The starting design is a 124-residue nanobody that sits against 7-cyano-7-deazaguanine reductase from Azospirillum, meeting it with all three CDR loops. The structures and binding changes described here are computational predictions, not experimental observations.

Target sequence: MRRERLSTRPSPDARHDFLVELRGEPLPGVRLTLRLVPDLLVPDPASVVTYLAEFAGYADGLEALAVAILDDINNELVPRWVEVAVESDTPLPHRVVIEDRQPAWDNPRLVGRLRPL

Starting nanobody: QVQLVESGGGMVQPGGSLRLSCAASGFTFSDYFMSWVRRAPGKGPEWVSTINGKGVYISYADSVKGRFTISRDNAKNTLYLQMNSLKPEDTALYYCTASEYRRYPSGLDEYAYWGQGTQVTVSS

Predicted starting complex, target first:
């Protein structure tokens, strides 16, 4: 399982909402922007590099890729809020953005400050 | 065939302790969020605790925080609930549940699999 490569550390402060943004390249020419508001766990950035490398040869399209990453982050990090944005210039410049959040969580001030995609 | 079999219930005095176990089979245990849910006589189900597949995300209902400890042993496909400082209010049928999806404590209709439950009775 690709998500087994993801590792976490305890969040330094569960009382505050803070944004973690990570960028990567799960496939050649595919750019990932991962944004999340941690609950109890923060990701280990080195493990995300290893995790993204497991997508080598993935061929099910950008939409399926975004969903797969979202599901893995939800299962391993269990964030209050997560946004997965993947984009490619081929065969046509395009972007897929998907988000999810814990049902009882909201922070419109924090989310409203994020740069639109 | 998915099976979840709870054990370890019984009668105990207030202030006592019990350890519940749930033996799981028929699915890849480490891929599932596991939860304990309890049902007191004449009441609806109440979420108790949830643990994610790797066992690093753990959450509790306020009513049991500091007294109950959820854990899992993925090598043995077993979920546990250590219950300390038991109160009469903890008397209930305790169910082991499993979900494929990330789920937070409030969504009882989102649990894919349920055990038959084990009875815990706390009385003097």
């Amino acid at each position: 399982m690709r998500r087994e490569r993801l590792s976490t550390r305890p969040s330094p402060d569960a009382r505050h909402d803070f944004l973690v943004e990570l960028r990567g390249e799960p496939l050649p020419g595919v750019r990932l922007t991962l944004r999340l508001v941690p609950d109890l766990l923060v990701p280990d950035p080195a493990s995300v590099v290893t995790y993204l490398a497991e997508f080598a040869g993935y061929a099910d399209g950008l939409e399926a890729l975004a969903v797969a990453i979202l599901d893995d982050i939800n299962n391993e990090l269990v964030p209050r809020w997560v946004e997965v944005a993947v984009e490619s210039d081929t065969p046509l410049p395009h972007r897929v953005v998907i988000e999810d959040r814990q049902p009882a969580w909201d922070n419109p001030r924090l989310v409203g400050r994020l740069r639109p995609l | 065939q998915v099976q979840l079999v709870e054990s370890g219930g019984g009668m105990v005095q207030p202030g006592g302790s019990l350890r519940l176990s749930c033996a799981a089979s028929g699915f890849t245990f480490s891929d599932y969020f596991m939860s304990w849910v309890r049902r007191a006589p004449g009441k609806g189900p109440e979420w108790v605790s949830t643990i994610n597949g790797k066992g690093v995300y753990i959450s509790y209902a306020d009513s049991v925080k500091g007294r109950f400890t959820i854990s899992r042993d993925n090598a043995k496909n077993t979920l546990y609930l250590q219950m300390n400082s038991l109160k009469p209010e903890d008397t209930a049928l305790y169910y082991c549940t499993a979900s494929e999806y990330r789920r937070y404590p409030s969504g009882l209709d989102e649990y894919a699999y349920w055990g038959q439950g084990t009875q815990v009775t706390v009385s003097s």

Residues are numbered sequentially along each chain, not by an antibody scheme. In CDR1, D31 forms a salt bridge with target R3, and F33 rests on target N75 and V78. In CDR2, N52 hydrogen-bonds to the backbone of target N75, K54 pairs with target E76 and bonds to the backbone of target R3, E4 and L6, and Y57 lies across target D39, L40, L41 and V78. In CDR3, R102 meets target N74, V78 and D100, while Y104 reaches target P79 and Q102. Each trial mutates the best nanobody so far, called the parent.

Trial 1 combines N52Q and Y57N and, versus the parent, is predicted to bind far worse. No reliable pose emerges, so the new contacts are unknown. Glutamine may be too long to preserve the bond to the backbone of target N75, and asparagine cannot cover the surface that tyrosine does. Either mutation could be responsible, and neither is kept.

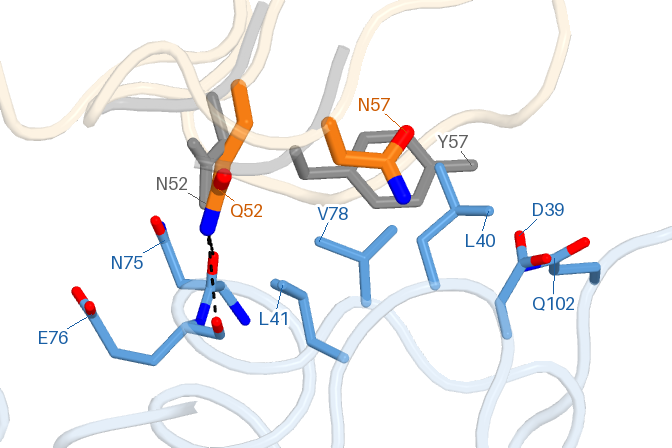
Y57N and N52Q near target D39, L40, N75 and V78, with old side chains in gray, new ones in orange and target residues in blue. Here and below, any dashes link polar atoms that lie close in one sampled model; the text follows the consensus of the predictions, so the two can differ.

In trial 2, evaluating Y101N suggests essentially unchanged binding. The tyrosine only grazes target N75, and the asparagine is similarly peripheral to target D71 and N75. Binder K54 loses its hydrogen bond to the backbone of target E4 at no evident cost. The parent stays.

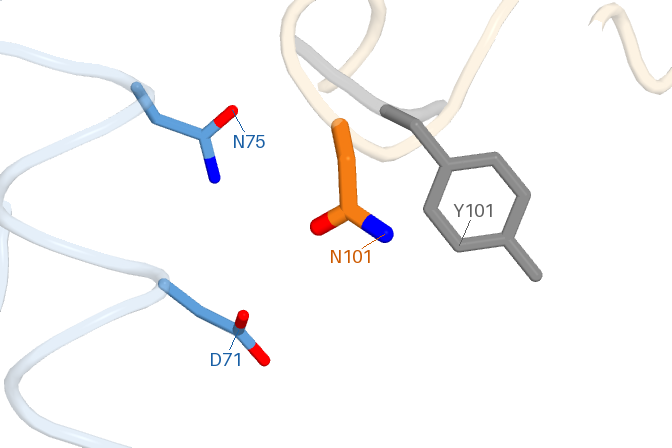
Y101N beside target D71 and N75.

Once F33T is introduced in trial 3, the predicted interaction weakens sharply. The phenyl ring lies on target N75 and V78, whereas the threonine variant cannot be placed with confidence. A short, branched side chain probably fails to reach that surface. F33 is retained.

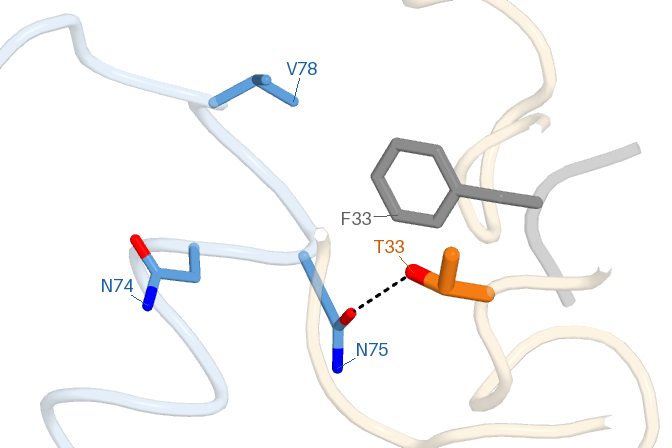
F33T facing target N74, N75 and V78.

Trial 4 makes F33S, which is expected to bind much worse than the parent. Again there is no dependable pose. Serine is smaller and more polar than threonine, and the two results suggest that target V78 needs nonpolar cover from this position. The mutation is dropped.

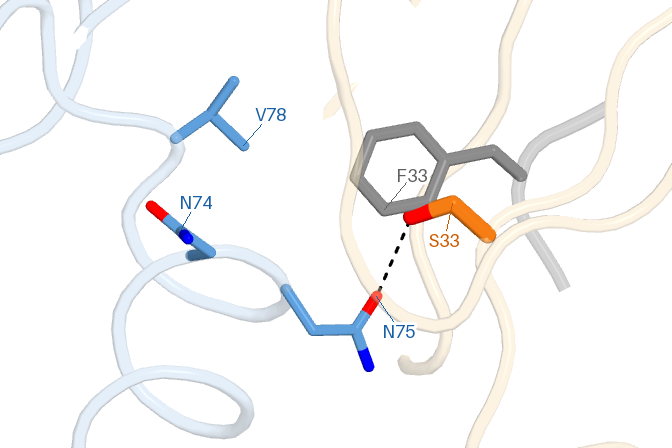
F33S with target N74, N75 and V78.

Modelling S30R, D31G, N52T and R102K together in trial 5 suggests far poorer binding. The variant has no settled placement. Glycine removes the charge that pairs with target R3, and R30 could add repulsion there. Threonine may miss the backbone of target N75, and lysine may not reproduce arginine's bond to target N74. These effects cannot be separated, and the parent stands.

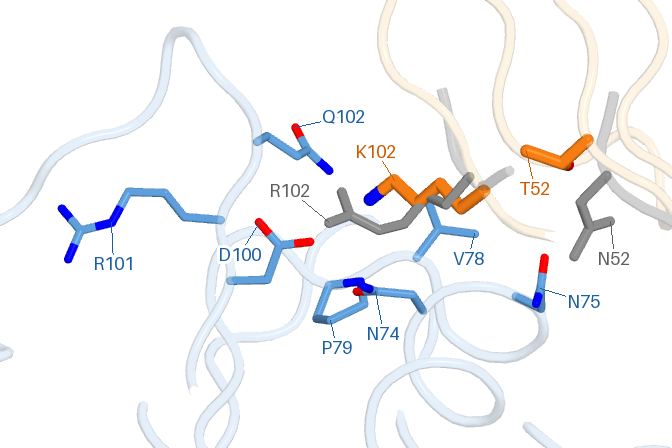
R102K and N52T among target N74, N75, V78 and D100.

With D31L, Y57I, I58P and Y104H in trial 6, the computed interaction weakens greatly. No trustworthy structure results, but the mutations remove the side chains that bond to target R3, D39 and P79. Binder I58 only brushes target L40, although a proline there could distort the neighboring CDR2 backbone. None is carried forward.

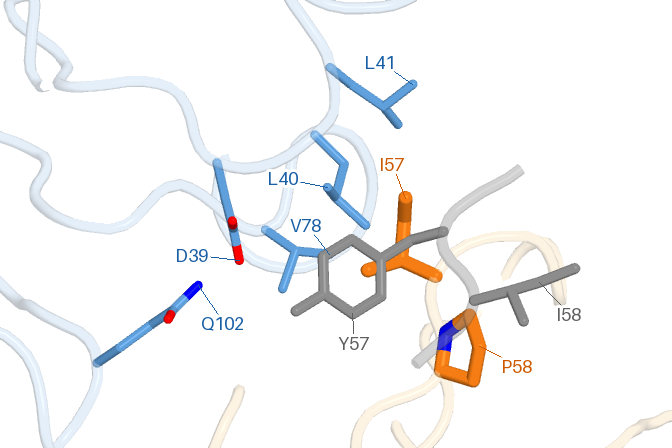
Y57I and I58P near target D39, L40, L41 and V78.

Trial 7 makes F33M, and versus the parent it is predicted to bind better. Methionine keeps the packing on target V78 but gives up that on N75, while binder N52 now also settles against V78. Unlike threonine or serine, methionine offers a long nonpolar chain, and its flexibility may let it fit more comfortably than a rigid ring. This variant becomes the parent.

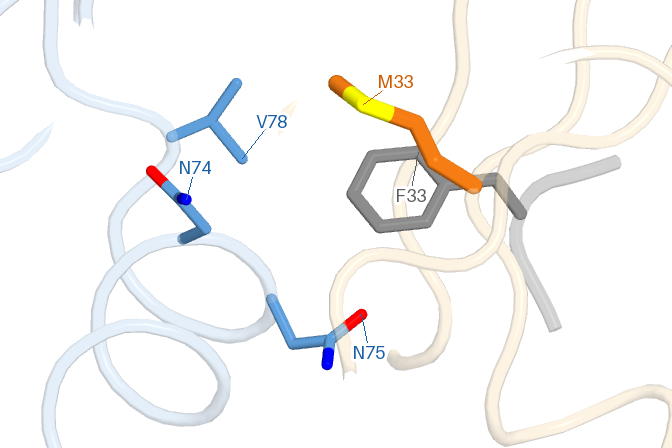
F33M alongside target N74, N75 and V78.

In trial 8, evaluating S30W with D31F suggests about the same binding. Where serine scarcely reaches target R3, tryptophan lies against target M1 and E4. Phenylalanine trades the salt bridge with target R3 for packing on M1 and R3 and a backbone hydrogen bond to R3, and binder N52 loses its contact with target V78. Gains and losses seem to cancel, and the pair is not adopted.

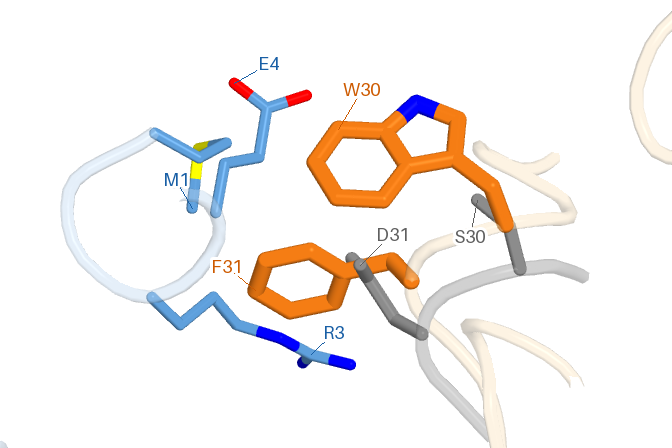
D31F and S30W beside target M1, R3 and E4.

Once N52L is introduced in trial 9, the modelled interaction becomes far weaker. Asparagine both bonds to the backbone of target N75 and touches V78, while the leucine variant finds no convincing pose. Leucine is similar in size but its side chain cannot hydrogen-bond, which points to the amide as the important feature. N52 stays.

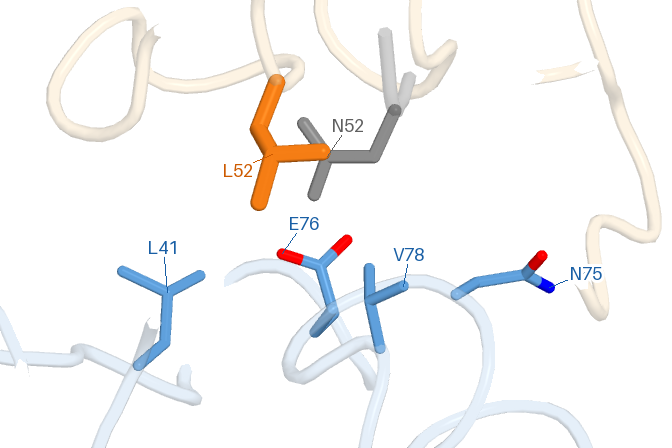
N52L near target L41, N75, E76 and V78.

Trial 10 combines V56D, Y57L, Y104V and Y111H, and is expected to bind far worse than the parent. Its placement is uncertain. In this parent, Y104 and Y111 make no lasting target contact, and V56 only skims target T8 and L41. Suspicion therefore falls on the loss of Y57, although the new charge at 56 could also matter. The set is discarded.

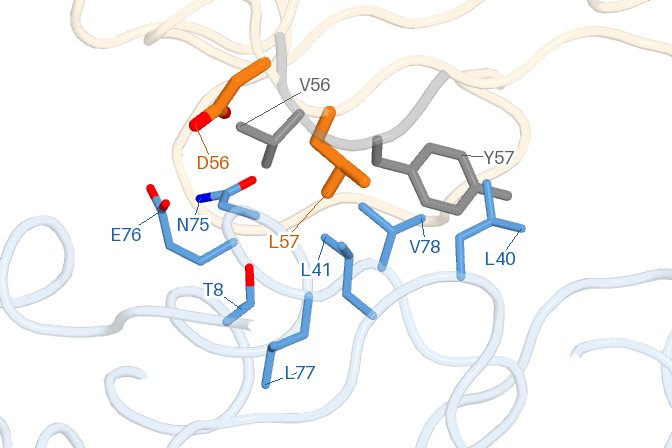
Y57L and V56D with target T8, L40, L41 and V78.

Modelling Y101R in trial 11 suggests little change in binding. Tyrosine lightly touches target D71 and N75, and arginine does the same while also brushing N74. No salt bridge forms with D71, so a nearby opposite charge is not enough in itself. The parent is unchanged.

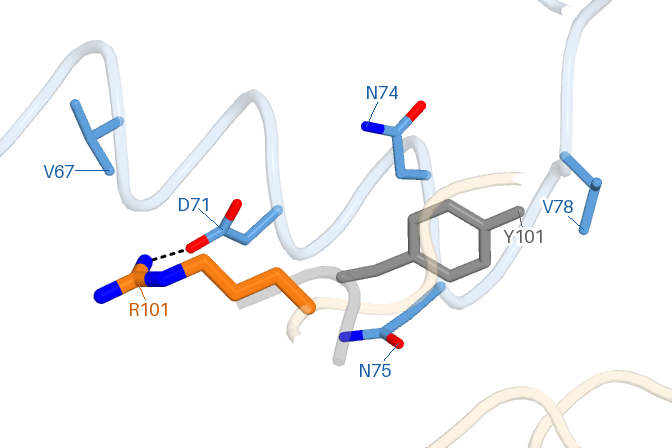
Y101R near target D71, N74 and N75.

With N52K in trial 12, the predicted interaction weakens severely. No well-defined complex is obtained. Lysine can donate hydrogen bonds, but it is probably too long, and too costly to bury, for the place asparagine occupies by target N75 and V78. N52 is again retained.

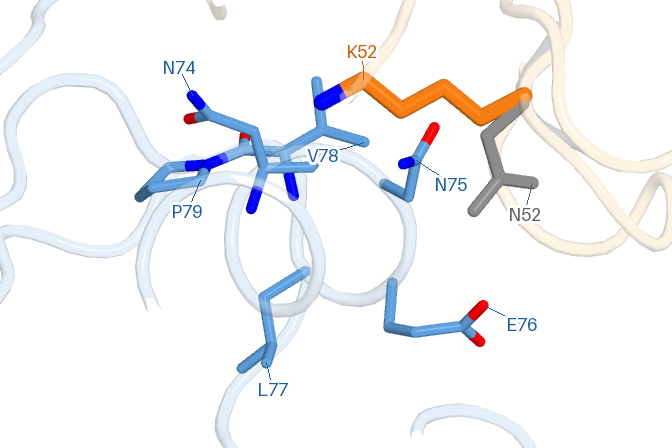
N52K, with the variant laid onto the parent's pose, near target N75, E76 and V78.

Trial 13 makes Y57L alone, which is computed to bind far worse than the parent. Tyrosine hydrogen-bonds to target D39 and covers D39, L40 and V78, whereas the leucine variant has no reliable pose. Hydrophobicity alone appears insufficient, though the roles of the ring and its hydroxyl are not separated. This mutation could by itself account for trial 10, and it is rejected.

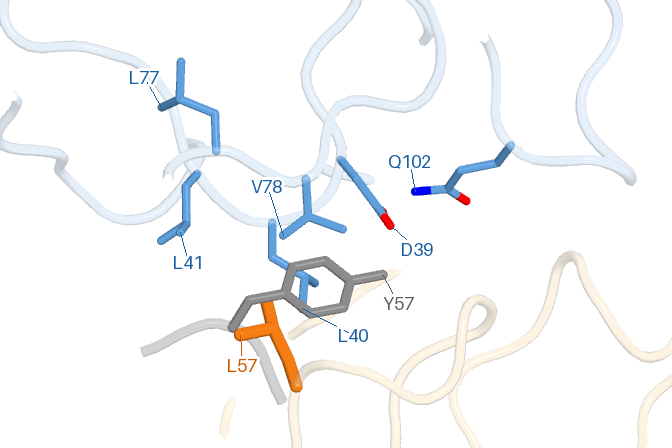
Y57L facing target D39, L40, L41 and V78.

In trial 14, evaluating Y57R with R102E suggests much poorer binding. In the current parent, binder R102 lies near the like charge of target R3, so glutamate might seem helpful, but the site also includes the acidic target D71 and D100. Arginine at 57 meanwhile removes the aromatic ring from target L40 and V78. Without a credible pose the cause stays open, and neither mutation is kept.

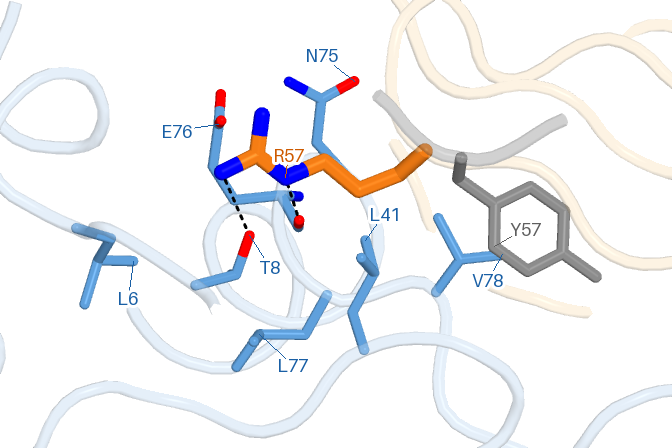
Y57R among target L6, L41, E76 and V78.

Once D31T and Y57L are introduced in trial 15, the expected interaction weakens steeply. The variant cannot be positioned with any certainty. Threonine gives up the salt bridge to target R3, but Y57L is so damaging alone that little can be learned about position 31. The parent remains.

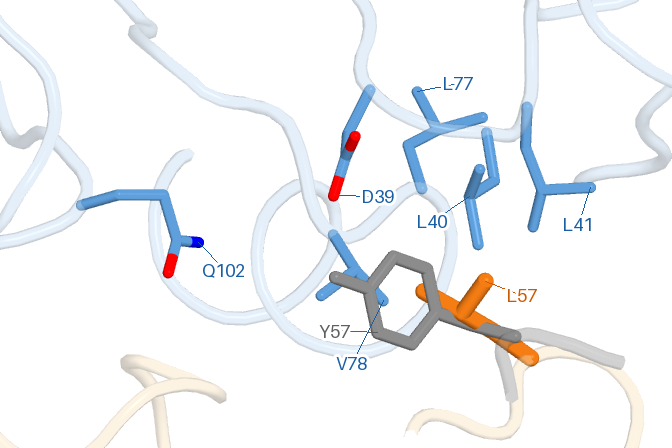
Y57L beside target D39, L40, V78 and Q102.

Trial 16 pairs K54R with Y101R and, versus the parent, is predicted to bind better. R54 keeps the salt bridge with target E76 and the bonds to the backbone of target E4 and L6, adds a bond to the backbone of R3, and shifts its packing from E76 to E4. Its broad guanidinium group plausibly suits this run of carbonyls. Binder R101 still only grazes the target and was neutral alone, so K54R is the likelier source of the gain. Both mutations enter the parent.

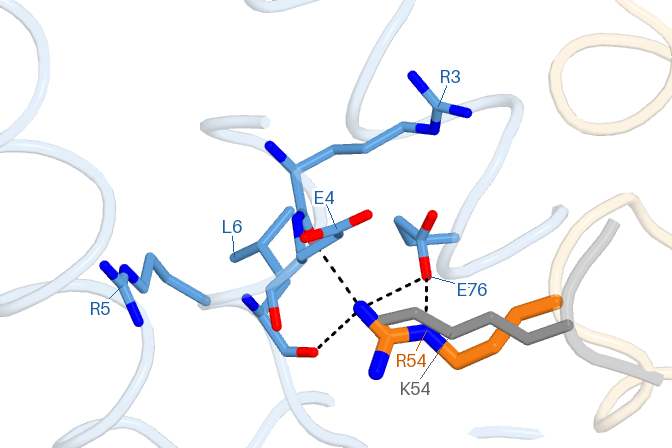
K54R with target R3, E4, R5, L6 and E76.

Modelling E100N in trial 17 suggests binding stays about level. Neither glutamate nor asparagine holds a steady contact with the target, which fits the indifference to losing the charge. The parent keeps E100.

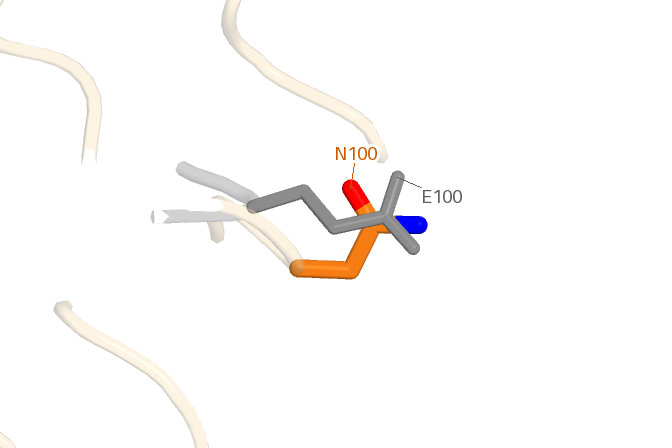
E100N, with no target residue close enough to be drawn.

Once S30D, E100N, R102L and R103N are introduced in trial 18, the predicted interaction strengthens greatly. The nanobody shifts its pose. In the parent, binder R102 rests on target D71, but L102 nestles among target N74, V78, P79, D100, R101 and Q102, with a backbone hydrogen bond to target D100. Leucine plausibly suits the nonpolar surface of V78 and P79 better than a charged group does. Binder N100 now packs against target D71 and makes a backbone hydrogen bond to N74, while position 103 stays marginal, brushing target P103 instead of D100.

Binder D30 keeps serine's backbone hydrogen bond to target R3 and adds another to N75, despite lying near the like charge of target E4. Binder M33 and G53 also gain contact with N75, although R54 comes close to the positive target R3. No single mutation can be credited, and any benefit from E100N, neutral alone, presumably depends on the others. All four are kept.

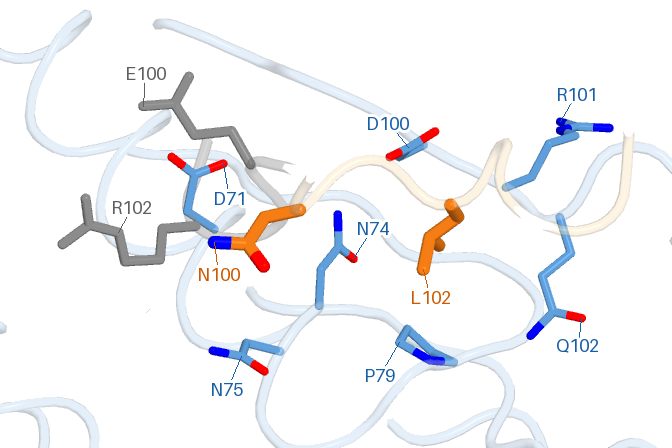
R102L and E100N, with the old binder laid onto the new pose, near target D71, N74, P79 and D100.

The best design overall is that of trial 18, which carries S30D, F33M, K54R, E100N, Y101R, R102L and R103N. It is predicted to bind far better than the starting nanobody, and its interface is modelled with confidence.

Final nanobody: QVQLVESGGGMVQPGGSLRLSCAASGFTFDDYMMSWVRRAPGKGPEWVSTINGRGVYISYADSVKGRFTISRDNAKNTLYLQMNSLKPEDTALYYCTASNRLNYPSGLDEYAYWGQGTQVTVSS

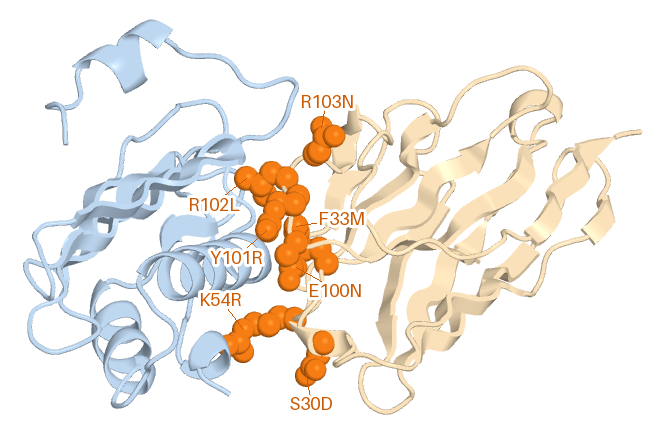
The whole final complex, with the target in pale blue, the binder in pale orange and side chains that differ from the start as orange spheres.

The predictions favor a binder that surrounds target V78 with nonpolar surface and hydrogen-bonds to the backbone at target N75 and near the N terminus. In CDR2, that means a compact amide at 52, tyrosine at 57 to span target D39, L40 and V78, and a positive side chain at 54, probably best as arginine, to join target E76 with the N-terminal backbone. Position 33 calls for a long hydrophobic side chain, with methionine preferred to phenylalanine. Leucine at 102 is favored in company with D30, N100 and N103, while binder D31 continues to pair with target R3.

The predictions argue against small polar residues at 33, leucine or lysine at 52, and leucine at 57; indeed, every variant that replaces N52 or Y57 fares far worse. They show little reward for aromatic bulk at 30 and 31, or for the isolated changes tried at binder positions 100 and 101.